The site on the DNA helicase Pif1-like 2B domain-containing protein posed a mixed chemical problem. Nonpolar side chains from strands and loops lay beside amides and lysines, so a binder had to cover a hydrophobic surface while compensating the neighbouring polar groups for the water they lost. Variants of a 79-residue minibinder were examined here, each made from and compared with the baseline, the best design up to that point. All structures were modelled, and every effect on binding should be read as a prediction.

Target sequence: MPGNETVYKAVDMIMSEDPQDQLTFPEEFLNSLTPTGLPPYELKLKIGCIIMLLRNLAPSKGLCNGTRLIITKLQQNIIQAKSIDGTKTFLIPRIPLIPSQTNMPFKFKRLQFPIRFAFSMTINKSQGQTF

Starting binder sequence: MTKREFKRELNRLKKREPKPIPEDVVKFILYVAFDDNDEPVEADVDVLRDFLRNNGIGPEVVSFVLDLARELAEEAEEQ

Modelled complex:
Amino acid sequence: MPGNETVYKAVDMIMSEDPQDQLTFPEEFLNSLTPTGLPPYELKLKIGCIIMLLRNLAPSKGLCNGTRLIITKLQQNIIQAKSIDGTKTFLIPRIPLIPSQTNMPFKFKRLQFPIRFAFSMTINKSQGQTF
Amino acid sequence: MTKREFKRELNRLKKREPKPIPEDVVKFILYVAFDDNDEPVEADVDVLRDFLRNNGIGPEVVSFVLDLARELAEEAEEQ
């Protein structure tokens, strides 16, 4: 059993009323898509993971697109996280997400937590590198 | 109305529903309706409504929660 891993699967739905599109682009195909700006279909998360927000959730609270957080609790309907410095606690919900740019002839909606697993990005102060 | 009183009102709603409102859903409602000093704020209605619906909360309860959150914010502004 992976060390307290929680898996959150999204729900994907095509946004076309054409029955042929629904046959051509079944849910399983949508699940495989990773459009820029959308969370993945499967989020495999552990407490202590560093994640990155993919949407503005509450800019007044400091929850902006690109904000990095540390997971503190994984619940059924919310993810609890803290700021990197540990001073603030945030609650993250699932939201419906529609890709803003796509090369596909259809649009789809993904209901998922607007986050991705963020590997450590080491910013080397002497070189200014990002990963 | 205090955050404790607001939470009490949310818990009373479960007597009108077939199942109780989940604890983490209540936590999110409180998180949206109050700031870090437990003072009421104007909640983002669309965010709260979508959250409640995505978690299977019925429309009558959703309306009640949103109305309660708006009333709290209006009460705070009048002070």

The starting binder engaged the target through its second and third helices. From helix 2, Asp24 hydrogen-bonded to the target loop at Gln76 and Asn77, Phe28 lay against target Ile78, Leu91 and Pro93, and Tyr31 reached target Lys61, Phe90 and Leu91. From helix 3, Phe51 joined Phe28 over target Ile78 and Pro93, while Asn54 met target Leu111.

Lys27→Glu + Leu30→Tyr + Tyr31→Ser, all in helix 2, was predicted to be severely damaging. Glu27 still touched target Leu91 but lacked the lysine's hydrogen bonds to Gln75 and Gln80. Ser31 kept a backbone hydrogen bond to target Lys61 while giving up the ring's packing against Lys61, Phe90 and Leu91. Position 30 made no lasting contact in either form, so the losses at 27 and 31 were the likelier causes.

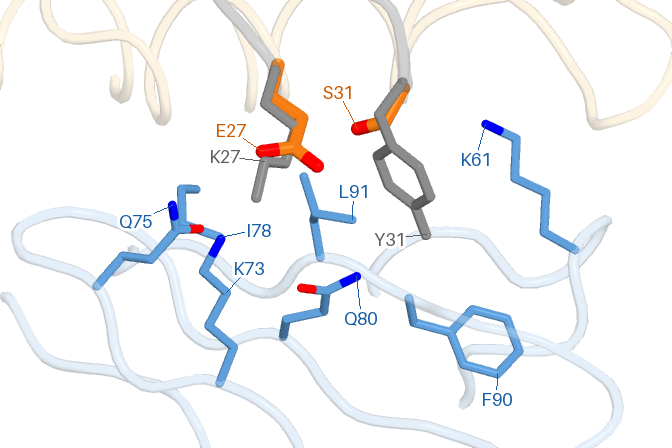
Tyr31→Ser and Lys27→Glu, with old side chains in gray, new ones in orange, and target residues including Lys61, Gln75 and Leu91 in blue. Only one of the repeated predictions is pictured each time, with dashes for its possible hydrogen bonds; only those that persist from model to model count as bonds in the text.

With Asp24→Thr + Val25→Tyr + Phe51→Met, predicted binding was far weaker. All three original residues had touched target Asn77, and Asp24 had also hydrogen-bonded to the backbone of that loop. The variant could not be placed reliably, so disruption around the loop remained an inference.

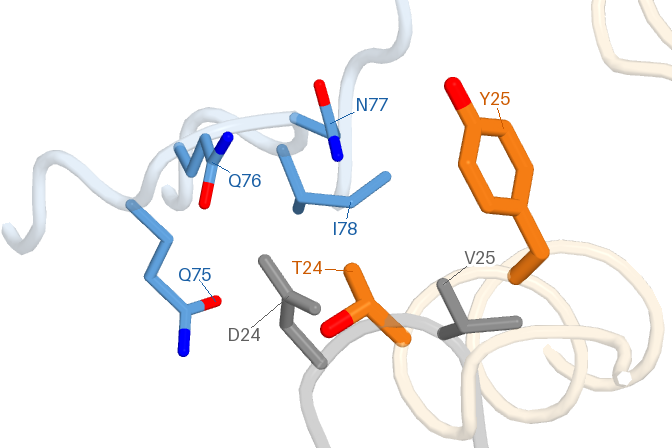
Asp24→Thr and Val25→Tyr beside target Gln75, Gln76, Asn77 and Ile78.

The variant Asp24→Thr + Phe28→Leu was predicted to bind much worse, and its position on the target was uncertain. Threonine lacks the carboxylate that suited the target loop, and leucine offers less surface than the ring that had covered target Ile78, Leu91 and Pro93. Either could have been responsible.

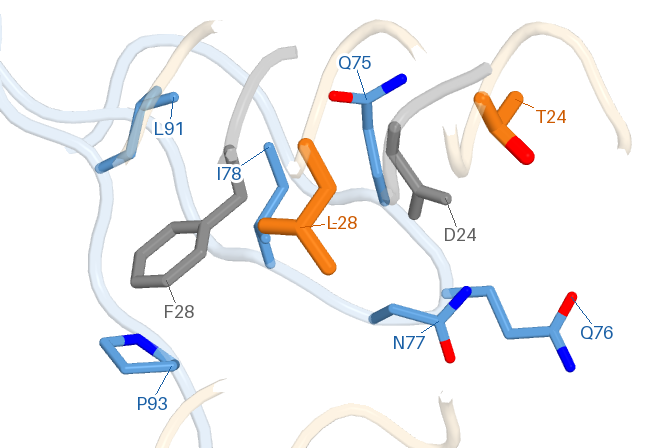
Asp24→Thr and Phe28→Leu laid onto the baseline pose, near target Asn77, Ile78, Leu91 and Pro93.

For Lys27→Phe + Tyr31→Glu, the predicted effect was strongly negative. Both new side chains reached target Leu91, but position 27 lost its hydrogen bonds to target Gln75 and Gln80, and position 31 lost target Lys61 and Phe90. Binder Val25 also parted from target Asn77. A ring at 27 apparently could not make up for one at 31, where a carboxylate probably suited the nonpolar surface poorly.

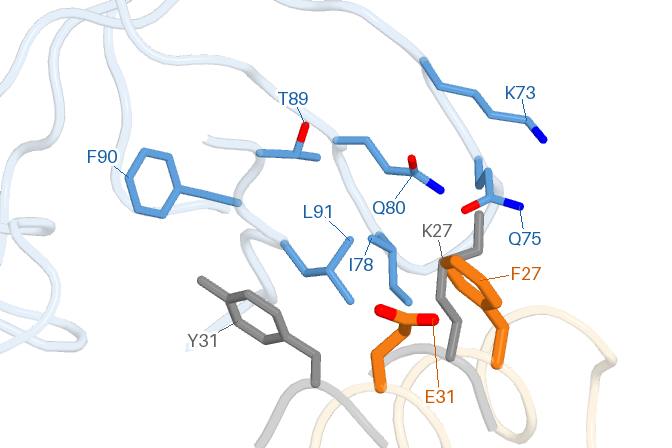
Tyr31→Glu and Lys27→Phe with target Gln75, Gln80, Phe90 and Leu91.

Lys27→Ala + Tyr31→Ser + Phe51→His was predicted to be highly deleterious. No dependable complex emerged. Shortening two helix 2 side chains that had rested on target Leu91, while making the ring over target Ile78 and Pro93 more polar, plausibly removed too much hydrophobic contact.

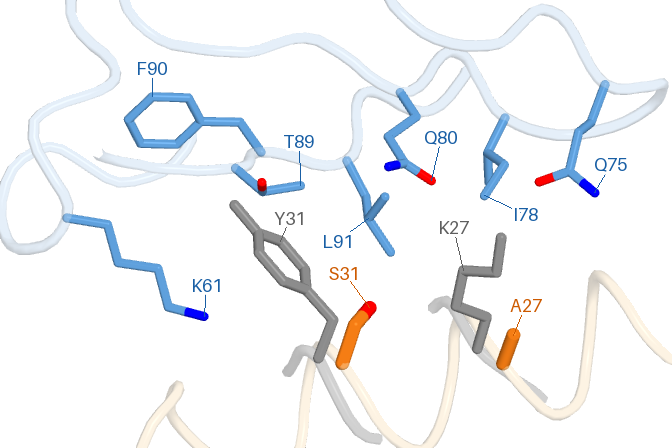
Tyr31→Ser and Lys27→Ala superimposed on the baseline pose, with target Lys61, Gln75, Phe90 and Leu91.

Predicted binding was much weaker for Pro22→Leu + Asp24→Phe + Phe34→Met. Loop residue Pro22 had only grazed target Asn77, as Phe34 in helix 2 had target Lys61, whereas Asp24 had made hydrogen bonds that a phenyl ring cannot supply. That made position 24 the leading suspect, although the binding geometry was unresolved.

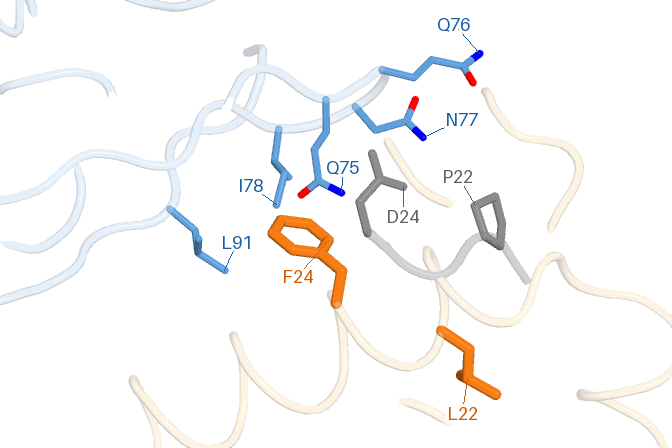
Asp24→Phe and Pro22→Leu laid onto the baseline pose, beside target Gln75, Gln76, Asn77 and Ile78.

The combination Lys27→Met + Phe28→Val + Tyr31→Glu was predicted to be very damaging. It altered the row of helix 2 residues around target Leu91 and removed both aromatic rings from it. Poorer coverage of that strand was a reasonable explanation, but there was no trustworthy model of the new contacts.

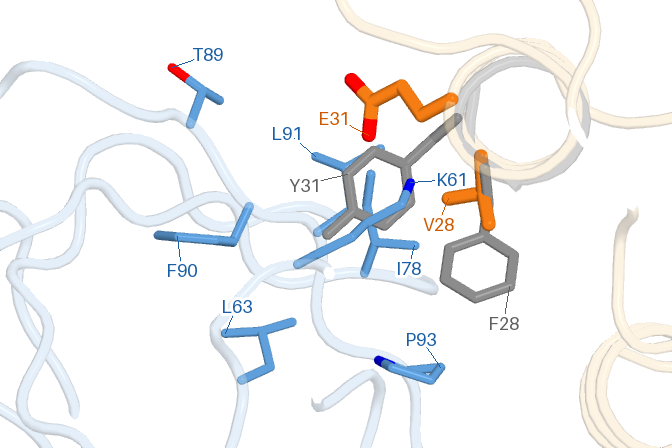
Tyr31→Glu and Phe28→Val overlaid on the baseline pose, with target Ile78, Phe90, Leu91 and Pro93.

Phe34→Leu + Phe51→Asn + Asn54→Asp had a large negative predicted effect. In helix 3, a small amide replaced the ring that had lain against target Asn77, Ile78 and Pro93, and a charge appeared where the binder had met target Leu111. Both seemed ill matched to largely nonpolar partners, though the variant found no well-defined placement.

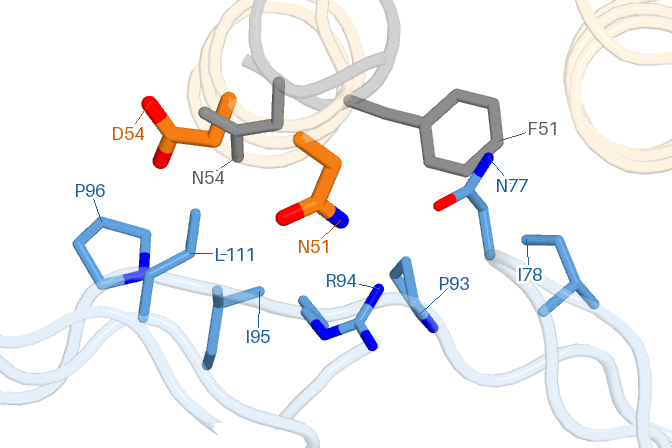
Phe51→Asn and Asn54→Asp near target Asn77, Ile78, Pro93 and Leu111.

A variant carrying Lys27→Tyr + Phe51→Leu was predicted to bind far worse and gave no reliable bound structure. Leucine preserved hydrophobicity at 51 but may have covered target Ile78 and Pro93 less fully, while tyrosine may have fitted poorly where lysine had bonded to target Gln75 and Gln80. The two effects could not be separated.

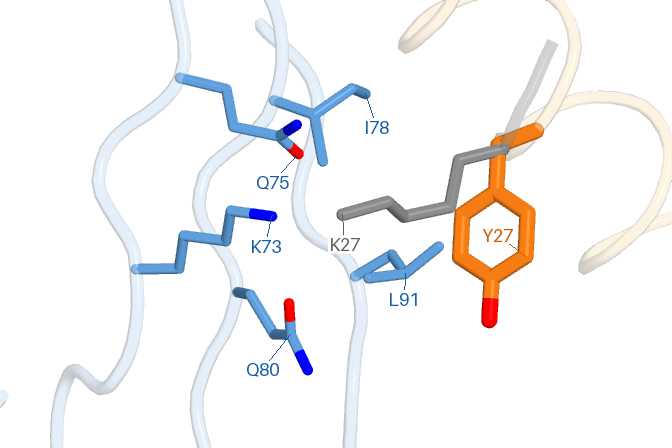
Lys27→Tyr among target Lys73, Gln75, Ile78, Gln80 and Leu91.

Phe28→Tyr + Asn54→Val was predicted to be highly advantageous and became the baseline. Tyr28 retained the ring contacts with target Ile78, Leu91 and Pro93, with no hydrogen bond to the target evident for its hydroxyl. Val54 kept target Leu111 and added Pro96, suggesting that a nonpolar side chain suited this patch better than an amide. Neither substitution was tested alone, so the gain belonged to the pair.

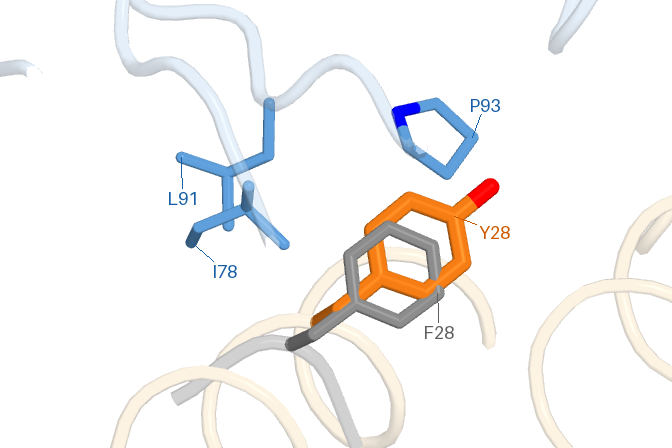
Phe28→Tyr against target Ile78, Leu91 and Pro93.

On this background, Asp24→Glu + Tyr31→Asn weakened predicted binding. Glu24 hydrogen-bonded to target Gln75 in place of Gln76 and Asn77, as though the extra methylene carried its carboxylate out of register with the loop. Asn31 kept the backbone bond to target Lys61 and contact with Leu91 but lost Phe90. Gains in helix 3, including binder Asp50 against target Ile95, did not compensate.

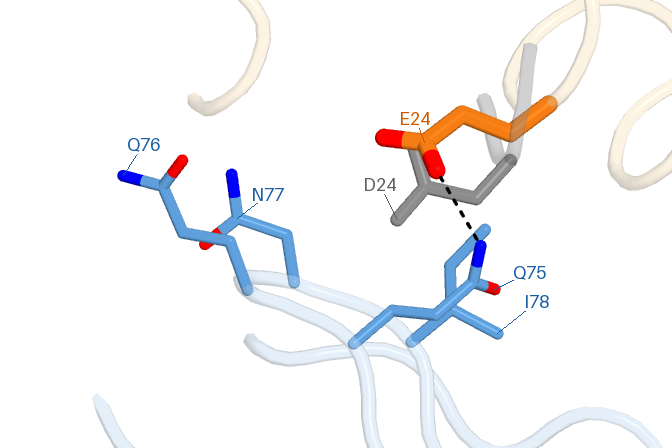
Asp24→Glu beside target Gln75, Gln76, Asn77 and Ile78.

The pair Lys27→His + Tyr28→Thr was predicted to be severely deleterious, and the binder's orientation was left in doubt. Threonine was probably too small to span target Ile78, Leu91 and Pro93 as tyrosine had, and histidine may not have reproduced the lysine's bond to target Gln75.

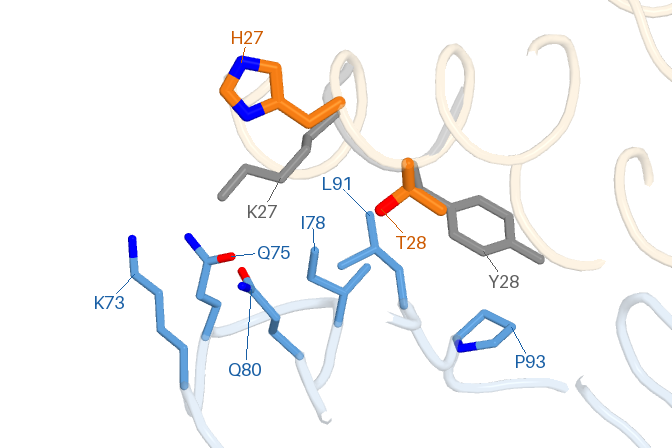
Tyr28→Thr and Lys27→His laid onto the baseline pose, with target Gln75, Ile78, Leu91 and Pro93.

Lys27→Glu + Val41→Thr + Glu42→Lys was predicted to bind better, and all three substitutions entered the baseline. Glu27 kept the hydrogen bond to target Gln75 and contact with Leu91, added Ile78, and removed a positive charge from beside target Lys73. Thr41, in a loop, only brushed target Ser60, and Lys42 in helix 3 had no persistent partner. Target Lys61 lost its contacts with binder Tyr31 and Phe34 but formed a salt bridge with Asp44, while binder Val54 gained target Arg94 and Ile95. Relief of repulsion and this rearrangement may both have helped. The earlier loss with Glu27 therefore probably reflected its companion substitutions or its background.

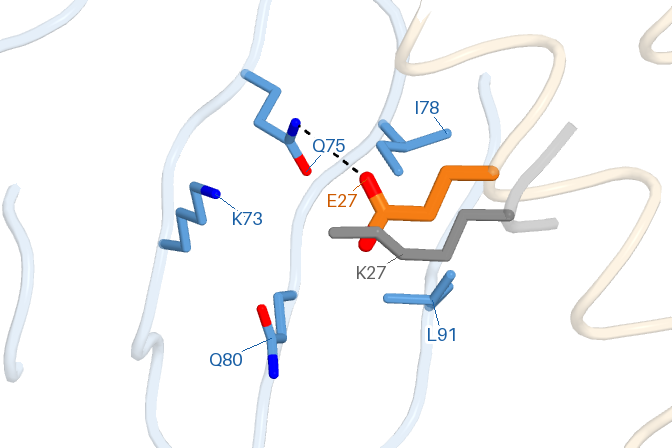
Lys27→Glu among target Lys73, Gln75, Ile78, Gln80 and Leu91.

The predicted effect of Glu23→Lys + Leu30→Glu + Tyr31→Phe was negative. Helix 2 positions 23 and 30 made no steady contact before or after. In the new baseline, Tyr31 hydrogen-bonded to the backbone of target Leu91; phenylalanine kept the packing against Phe90 and Leu91 but lost that bond. Binder Glu27 also left target Ile78, and a new salt bridge from binder Asp35 to target Lys61 was apparently insufficient recompense.

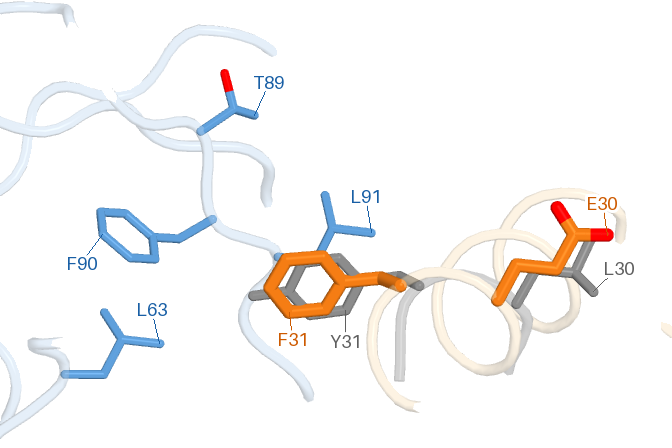
Tyr31→Phe and Leu30→Glu with target Leu63, Thr89, Phe90 and Leu91.

Glu23→Lys + Tyr31→Phe was also predicted to bind worse. The same contacts changed with Leu30 left in place, so the loss did not require glutamate there. The missing tyrosine hydroxyl was the simplest explanation, although a longer-range effect of reversing the charge at 23 could not be excluded.

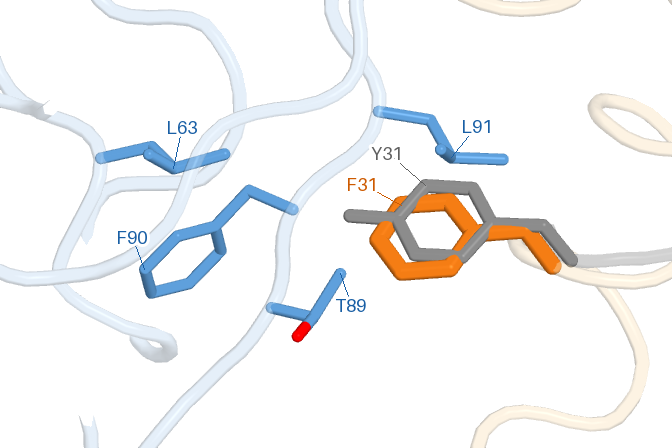
Tyr31→Phe near target Leu63, Thr89, Phe90 and Leu91.

With Asp24→Thr + Tyr28→Phe, predicted binding was far weaker. Thr24 still touched target Gln75 and bonded to Asn77, but it lost Ile78 and the hydrogen bonds to the loop backbone. Nearby, binder Val25 lost target Asn77, and Glu27 lost target Gln75 and Ile78. Phe28 had the same partners as tyrosine, so the contacts pointed to position 24 without ruling out a cost from the reversion.

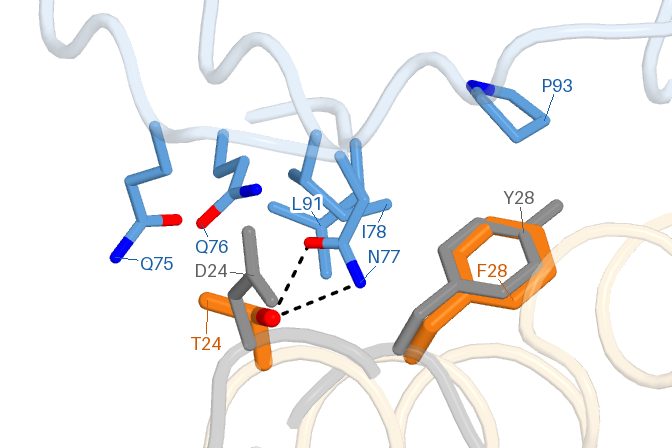
Asp24→Thr and Tyr28→Phe with target Gln76, Asn77, Ile78, Leu91 and Pro93.

Tyr31→Phe + Val32→Met was predicted to be damaging. Phe31 extended its packing to target Lys61 and Leu63, and its helix 2 neighbour Met32 reached target Ala58, which valine had not. However, the bond to the target Leu91 backbone disappeared, along with the binder's Asp44 salt bridge and Glu27 packing. The added nonpolar contact seemed to be worth less than what it displaced.

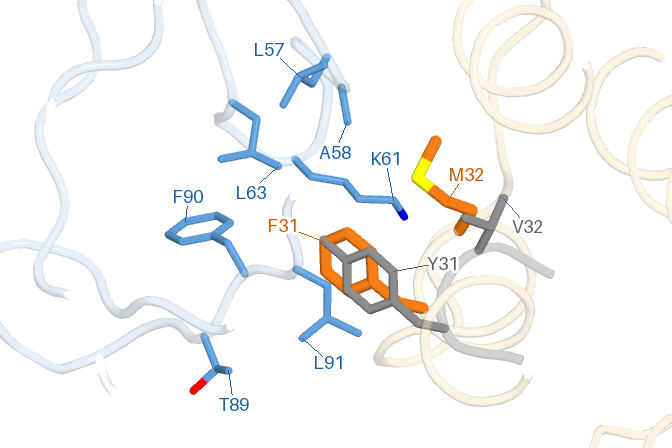
Tyr31→Phe and Val32→Met near target Ala58, Lys61, Leu63, Phe90 and Leu91.

For Leu30→Glu + Tyr31→Phe + Arg53→Ser, predicted binding was weaker. Neither position 30 nor position 53 in helix 3 engaged the target steadily. Phe31 gained target Lys61 and Leu63, and binder Asp36 paired with target Lys88, but the bond to the Leu91 backbone was again lost, as were the binder's Asp44 salt bridge and Glu27 packing. The recurring decline with Phe31 among different companions implicated the hydroxyl, though no variant isolated it.

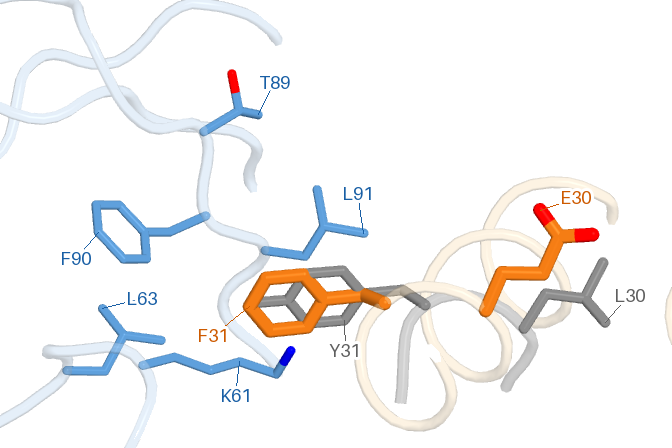
Tyr31→Phe and Leu30→Glu beside target Lys61, Leu63, Phe90 and Leu91.

The best design overall carried Lys27→Glu + Phe28→Tyr + Val41→Thr + Glu42→Lys + Asn54→Val. It was predicted to bind far better than the starting binder, and its interface was modelled with confidence.

Final binder sequence: MTKREFKRELNRLKKREPKPIPEDVVEYILYVAFDDNDEPTKADVDVLRDFLRVNGIGPEVVSFVLDLARELAEEAEEQ

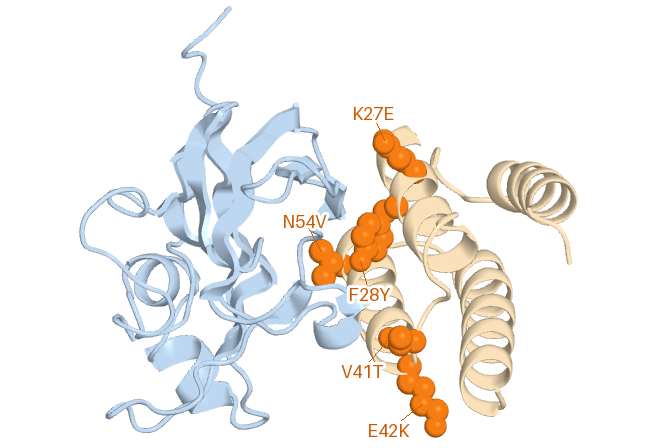
The whole final complex, with the target in pale blue, the binder in pale orange and side chains that differ from the start as orange spheres.

Taken together, the predictions favored an aromatic centre flanked by precisely placed polar groups, although every variant combined substitutions and each positional preference was inferred. Binder Tyr28 and Phe51 covered target Ile78 and Pro93, and a compact nonpolar residue at 54 extended this surface to target Ile95, Pro96 and Leu111. Aspartate was preferred at 24, where it bonded to the target loop at Gln76 and Asn77, and tyrosine at 31, where it both covered target Phe90 and Leu91 and bonded to the strand backbone. Acidic residues at 27 and 44 suited the surroundings of target Lys73 and Lys61, respectively. The predictions disfavored smaller side chains at 28, 31 or 51 and every replacement tried for Asp24 or Tyr31, even conservative ones that traded hydrogen bonds to the target backbone for extra contacts elsewhere.